# An antibody Fv against an ANTAR domain-containing protein

The binder covered two helices of an ANTAR domain-containing protein from Eubacteriales, along with the strand and loop leading into the later helix. This surface mixed hydrophobic side chains, charged groups and exposed backbone.

Target sequence: MNMTAEKAAYRILVASASDKMVSVLREVLTGPQYRDISCVFTMGDAKRMLVSQTYDILIINTPLKDDFGIQAAIDIAEQHETGILLLVKAEMYEQVSSQVEDYGIVTLARPTTRQDLYTSVKMLSAVQMKIKKLEKEMRRLKERLQEQQTIDRAKWVLVDQRKMSEPDAHRYIEKSAMDRCVRKIRIAEEILRDS

Starting Fv: VH: QVQLQESGPGLVKPSETLSLTCTVSGGSISDNSWSWVRQPPGKGLEWIGYIDLGGKTFYNPSLKSRLTISVDMSKSQFSLTLSSATAADTAVYYCARMNESRYQPGIDYWGQGTLVTVSS VL: DIVMTQSPLSLPVTPGEPASISCRSSQSLDDEYLLSIRAWYLQKPGQSPQLLIYLASKRASGVPDRFSGSGSGTDFTLKISRVEAEDVGVYYCMQDLQGVITFGQGTRLEIK

Predicted starting complex, target first:
Amino acid sequence: MNMTAEKAAYRILVASASDKMVSVLREVLTGPQYRDISCVFTMGDAKRMLVSQTYDILIINTPLKDDFGIQAAIDIAEQHETGILLLVKAEMYEQVSSQVEDYGIVTLARPTTRQDLYTSVKMLSAVQMKIKKLEKEMRRLKERLQEQQTIDRAKWVLVDQRKMSEPDAHRYIEKSAMDRCVRKIRIAEEILRDS
Amino acid sequence: QVQLQESGPGLVKPSETLSLTCTVSGGSISDNSWSWVRQPPGKGLEWIGYIDLGGKTFYNPSLKSRLTISVDMSKSQFSLTLSSATAADTAVYYCARMNESRYQPGIDYWGQGTLVTVSS
Amino acid sequence: DIVMTQSPLSLPVTPGEPASISCRSSQSLDDEYLLSIRAWYLQKPGQSPQLLIYLASKRASGVPDRFSGSGSGTDFTLKISRVEAEDVGVYYCMQDLQGVITFGQGTRLEIK
């Protein structure tokens, strides 16, 4: 698929007992970045969708038919990278907010204002995009660290088993990678495999 | 401390376009929604429309076909146009702030009003 | 369109006595998702309207505590515990449920 044409929309999943919440969201969220909204009517269906696809934002309008939604929101927050907005009745707001805030779940009391709803989704979207960038950077750093550890282990196999000095083992791995047009990690993995 | 000042012609001929501007001071135009309300002489208040933070307009259905509300953020102004004016459009026109937050929502600050007469 | 009907339309009151104005909407203003606005405005003679009560029962800044509001569903009420001469004017109820604002017809409060 060619990804060069336009800015991608956020992928939004709505879990609500009725489709009225989606109608409200479409009325309030008018930017093109919010055009991709999917709706399910149960938390069970929400969980199935989250397994089959990635979503940037999950909006849960409590209660749902099969689950109130609070514990399910916590479970999803621990298992998925999706940003979560949890709508609760005003009388439950303080209790629920206190219960879920340590999981990074944003809560909103309903009924709500158009401004508060828009602002909540906008801010959650921005934070979610920053989190995704940081997680990608952390994954790259972890991969580089693991590669360096593997290369270091291979150097010590060469020192120990082939009686090379450390500088000579270092140069051997570099030259072997260059000569075979492969990354040093490939050479290191071969060395470790043959030990 | 938000202050609102209506401006525009006080006399409009029938079939012409009624046009008003509201200048906002003492606050940020981008942080609020903005409304127009009118009052025919001796009669009650009639809401005209408002424009929200995202630029979405909400219009009185009876006026919608003739009505445009817009915001000029660089001038801190919002505007009203009502095409095909008739004598029924004679009224005092108010611009106002539409507060959409949870704290004192609704039309909470009003301009002083300006009379527009539609007459030949 | 939601129609707002005020009662009474004319309200002569003896100073120091209570006053009550009711407003009835053509449909319930309660909504599960978006906060509806039930408000009361006073327009004193020669002045712009001013907000008295918002969200059915909360007083706007600077409004004396003799003004109170209540109500839900289709009915809401403004009460003045002791009318003073400065309270003369026309009172309007207002609703905003679905982004279409309507006012009541107005209640003219006068001193007997």

All structures and binding effects described here came from computation rather than experiment. Numbering is sequential along each chain. Binder residues are marked VH or VL, and unmarked residues belong to the target. Each design was made from, and compared with, the best one so far, called the template.

## CDR-H3, CDR-H2 and the edge of CDR-L1

The first design combined VH R102->G with VL L35->F, and its predicted affinity was far lower. In CDR-H3, VH R102 had formed a salt bridge with D116. In CDR-L1, VL L35 had rested against P111 and T113 while hydrogen bonding to T112, backbone to backbone. Glycine removed the charge and phenylalanine added bulk, but the model found no reliable binding arrangement to show which mattered.

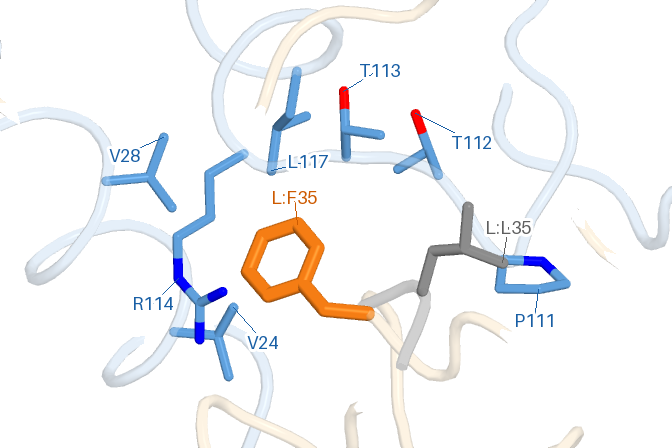
VL L35->F near P111, T112 and T113, with the old side chain gray, the new one orange and target residues blue. In every panel, a dashed line is a polar contact in that particular model; the text follows the consensus of the predictions, so the two can differ.

With VH K56->Y and VH R102->W, the Fv was much less likely to bind, by the model. VH K56, in CDR-H2, had donated a hydrogen bond to the backbone of E27. Both substitutions traded a flexible cation for a rigid aromatic near an acidic residue, a plausible cost, although the complex was too uncertain to interpret.

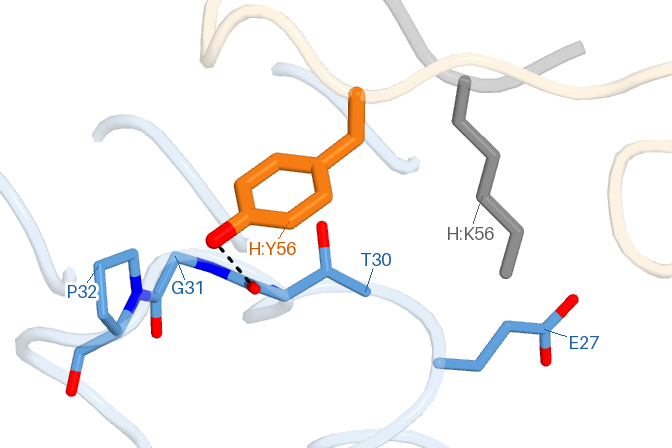
VH K56->Y beside E27 and T30.

## CDR-L1 and its neighbors

VL Y33->V together with VL Q98->N raised predicted affinity. Valine kept the tyrosine's packing against K20, M21 and V24 and its backbone hydrogen bond with T112, so the ring appeared dispensable. The asparagine, in CDR-L3, grazed K20 as well as R114, and VL D31 gained a salt bridge with K20. Neither substitution could be credited alone, and both entered the template.

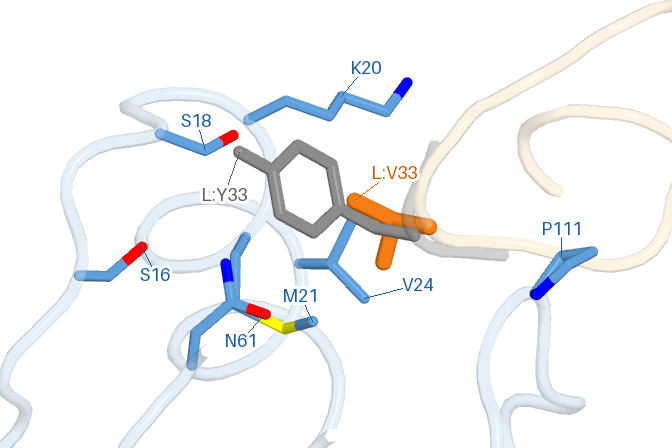
VL Y33->V among K20, M21 and V24.

Predicted affinity fell with VL L34->I and VL D96->E. The leucine had lain against V24 and R114; isoleucine kept these contacts and added T112. VL position 96 made no lasting contact with the target as either acid. Branching nearer the backbone may have suited the site less well, but the contacts did not explain the loss.

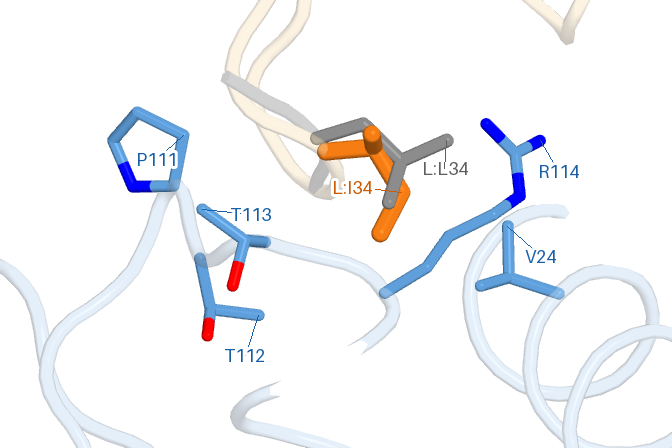
VL L34->I near V24, T112 and R114.

Pairing VH E100->K with VL L34->F gave far lower predicted affinity. The lysine preserved the backbone hydrogen bond to T113, but packed against R114 instead of Q115, bringing like charges together. Phenylalanine extended the leucine's contacts to T112, T113 and L117. Repulsion, crowding or both could have outweighed that extra packing.

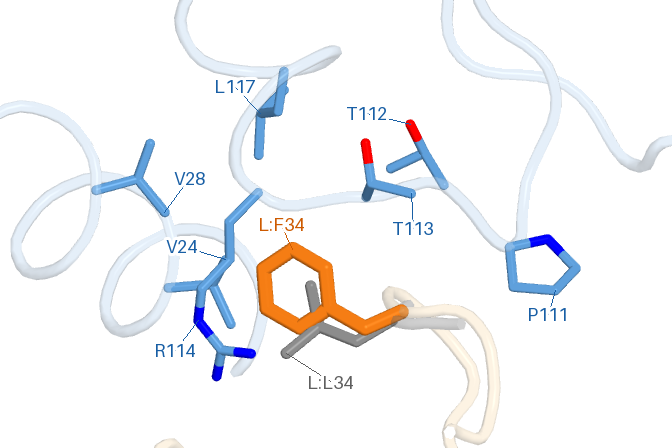
VL L34->F with V24, R114 and L117.

A design carrying VH E100->Y and the reversion VL N98->Q was less likely to bind, by the model. Like glutamate, tyrosine bonded to T113 through its backbone and lay against Q115, so the ring found no new partner. The restored glutamine lost the light touch on K20, though the cost could have come from either position.

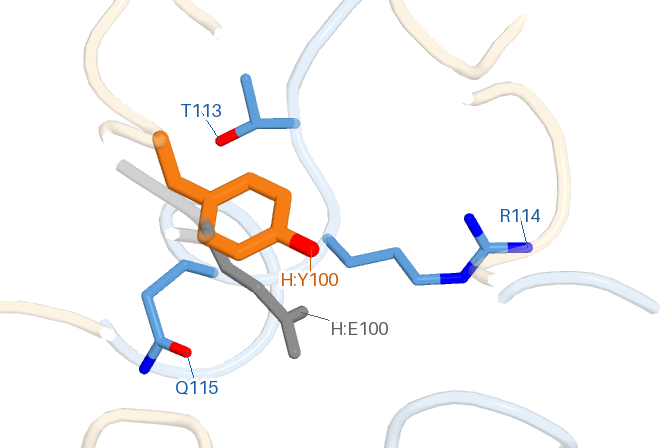
VH E100->Y beside T113, R114 and Q115.

The reversion VL V33->Y, made with VL L35->T, lowered predicted affinity. Tyrosine added packing on R110 and a hydrogen bond to N61. Threonine hydrogen bonded to the backbone of P111 and T112 but, unlike leucine, packed only on T113. Because polar groups must shed water to pair up, the new bonds may not have repaid the lost hydrophobic contact.

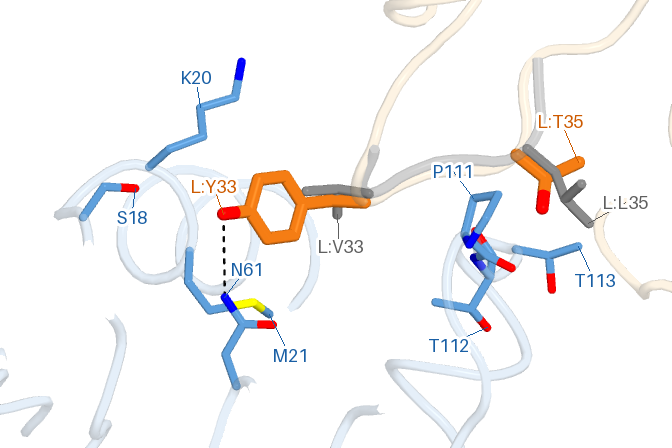
VL V33->Y and VL L35->T near M21, N61, P111 and T112.

## The loop around T112 and the helices flanking it

VH R102->W with VL E32->K left the Fv far less likely to bind, by the model. In this template, VH R102 only skimmed A109, P111, T112, T113 and D116, while VL E32 hydrogen bonded to S18 rather than pairing with R110 as it had initially. No trustworthy complex emerged. A lysine near K20 and R110 might have been repelled, and tryptophan might have been too bulky.

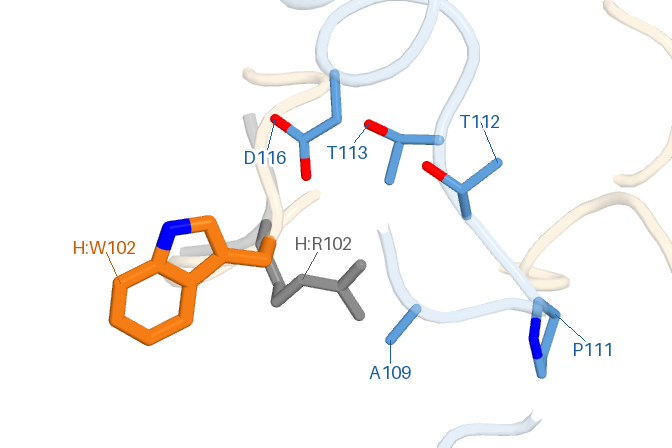
VH R102->W near A109, P111 and D116.

Predicted affinity also dropped steeply for VL L34->Q plus VL L35->M. Glutamine still touched V24 but hydrogen bonded to R114 instead of packing on it. Methionine reproduced the leucine's contacts, and VL E32 gained a backbone hydrogen bond to R110. Placing a polar amide against V24 was one possible cause, though methionine's flexibility could also have contributed.

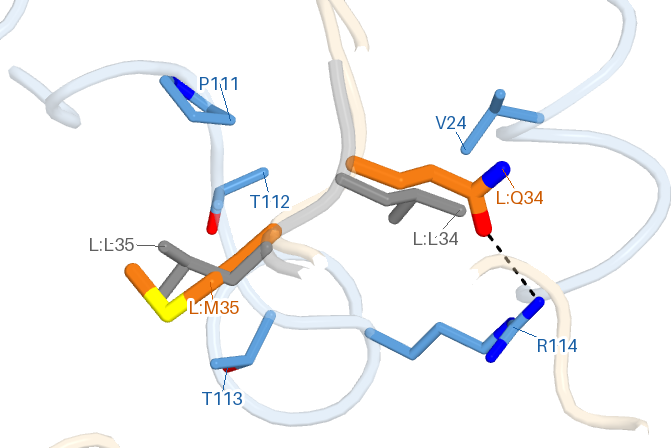
VL L34->Q and VL L35->M with V24, P111, T113 and R114.

On its own, VL E32->S reduced predicted affinity. The hydrogen bond to S18 disappeared, and the serine merely brushed R110 and P111. Glutamate's reach, or its negative charge beside this basic patch, probably accounted for the difference.

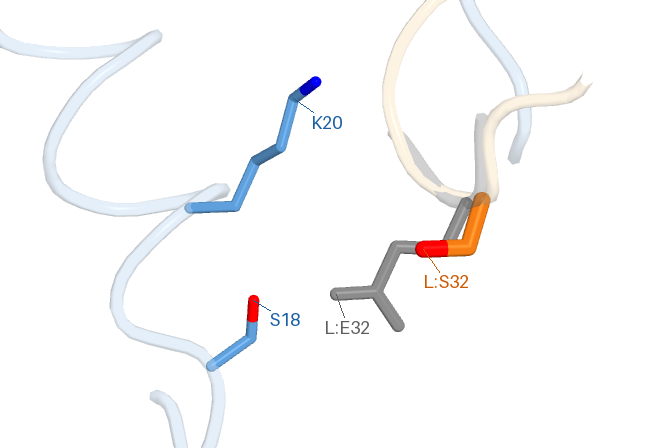
VL E32->S near S18 and K20.

The single substitution VH R102->L made binding less likely, by the model. Leucine packed on T113 and D116, where arginine had made only glancing contacts. It could neither complement the aspartate's charge nor donate side-chain hydrogen bonds, which suggested that polarity was worth more here than closer packing.

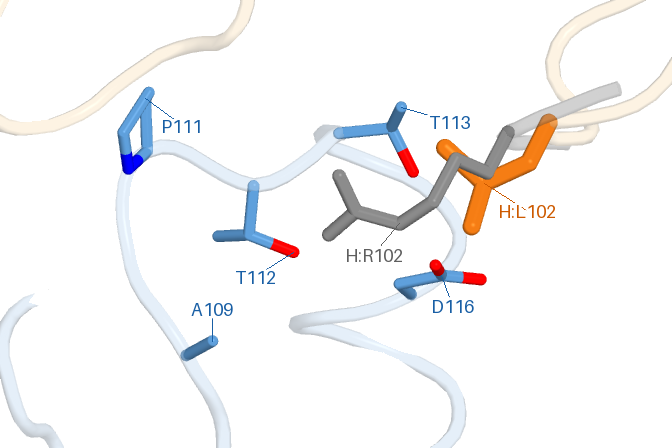
VH R102->L beside T113 and D116.

For VH S101->R with VL L34->G, predicted affinity was much lower. The serine's backbone had hydrogen bonded to Q115, and the leucine had covered V24 and R114. The new contacts could not be modelled reliably. Glycine presumably left a gap and loosened the loop, while arginine added bulk and charge to CDR-H3.

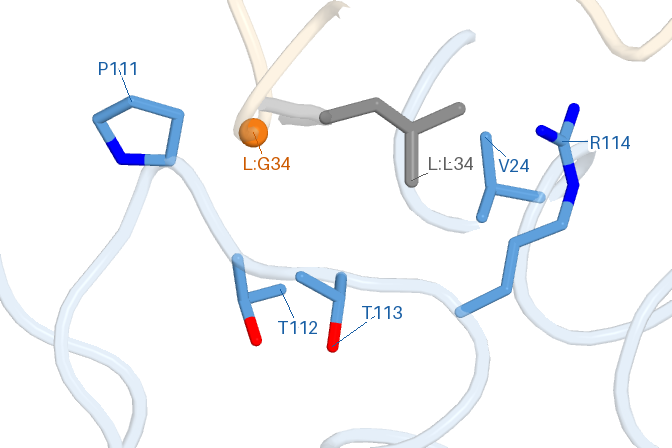
VL L34->G overlaid on the template's pose, with V24 and R114.

## CDR-H2 and the surface around R114

Combining VH G54->Y with VH E100->Q gave higher predicted affinity. Glycine had scarcely reached Y118, whereas tyrosine packed against it and hydrogen bonded to T119. Glutamine retained the glutamate's contacts with T113 and Q115 without its charge. The added aromatic surface was an attractive explanation, but the substitutions were not tested separately. Both were carried into the template.

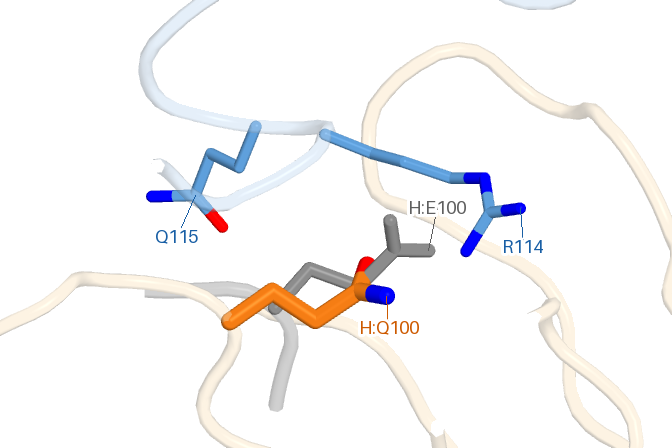
VH E100->Q beside R114 and Q115.

VL E32->I and VL L34->F together made the Fv far less likely to bind, by the model. Isoleucine gave up the hydrogen bond to S18 for faint contact with R110 and P111, as serine had. Phenylalanine again spread onto T112 and T113, and again the wider contact accompanied a large loss, consistent with a site too tight for the ring.

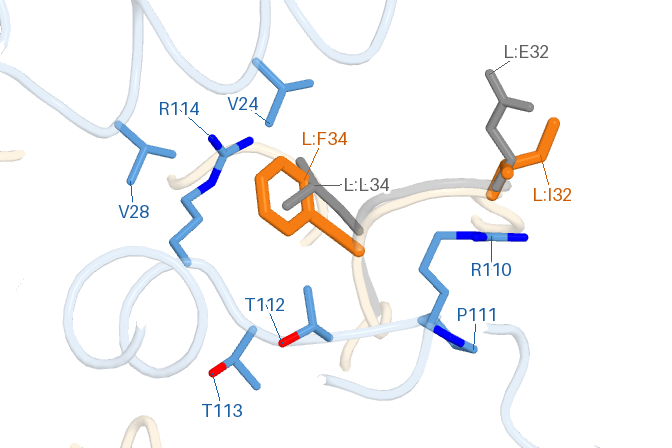
VL E32->I and VL L34->F near V24, R110, P111 and R114.

Predicted affinity rose with VH D52->Q alone. The aspartate had no persistent target contact and glutamine only grazed R114, so the benefit was probably indirect. VH L53 gained packing on Y118, and VH Y54 exchanged its hydrogen bond to T119 for packing and a hydrogen bond with E27. The bonds from VH K56 to E27 and VL E32 to S18 were lost. Removing a negative charge may have let CDR-H2 settle against E27, and this design became the template.

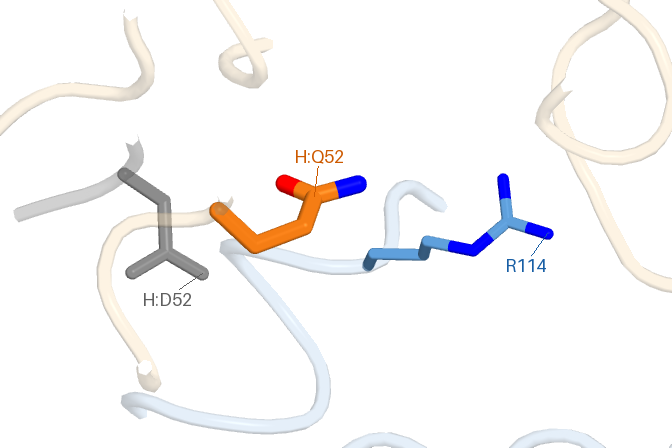
VH D52->Q near R114.

VL L34->R, with no other substitution, lowered predicted affinity. Arginine stayed on V24 and formed a salt bridge with E27, but lost the packing on R114 and approached the like-charged K20. VH Y54 lost its hold on E27, and VH L53 its packing on Y118. New contacts, including a hydrogen bond from VH Y50 to R114, apparently did not compensate.

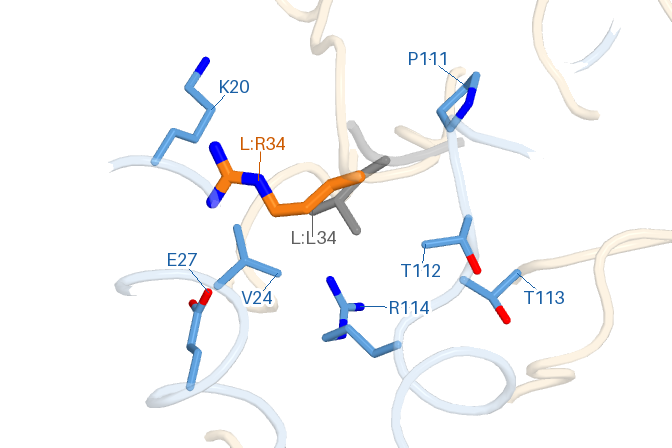
VL L34->R among K20, V24, E27 and R114.

## What the target wanted

The best design carried VH D52->Q, VH G54->Y, VH E100->Q, VL Y33->V and VL Q98->N. Its predicted affinity was far higher than that of the starting Fv, and its interface was modelled with confidence.

Best design: VH: QVQLQESGPGLVKPSETLSLTCTVSGGSISDNSWSWVRQPPGKGLEWIGYIQLYGKTFYNPSLKSRLTISVDMSKSQFSLTLSSATAADTAVYYCARMNQSRYQPGIDYWGQGTLVTVSS VL: DIVMTQSPLSLPVTPGEPASISCRSSQSLDDEVLLSIRAWYLQKPGQSPQLLIYLASKRASGVPDRFSGSGSGTDFTLKISRVEAEDVGVYYCMQDLNGVITFGQGTRLEIK

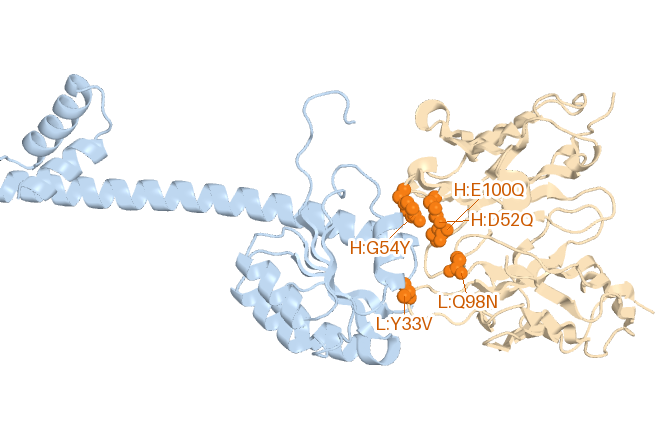
The whole complex, with the target pale blue, the binder pale orange and side chains that differ from the start as orange spheres.

The predictions favored compact hydrophobic side chains in CDR-L1: VL V33 against K20 and M21, VL L34 against V24 and R114, and VL L35 against P111 and T113. The backbones of VL V33 and VL L35 paired with T112. Every design replacing either leucine fared worse, although only VL L34->R was tested alone.

Around that core, the model preferred complementary polar groups. VH R102 paired with D116 and the backbone of A109 and P111, while VL D31 and VL N98 engaged K20. Glutamate was favored over serine at VL 32, though it had no firm contact in the best design. Neutral glutamine suited VH 52 and was accepted at VH 100, and VH Y54 spanned E27, V28, R114 and Y118.

The predictions argued against removing VH R102, adding positive charge near K20 or R114, and making VL L34 or VL L35 bulkier or more polar, even when doing so added contacts.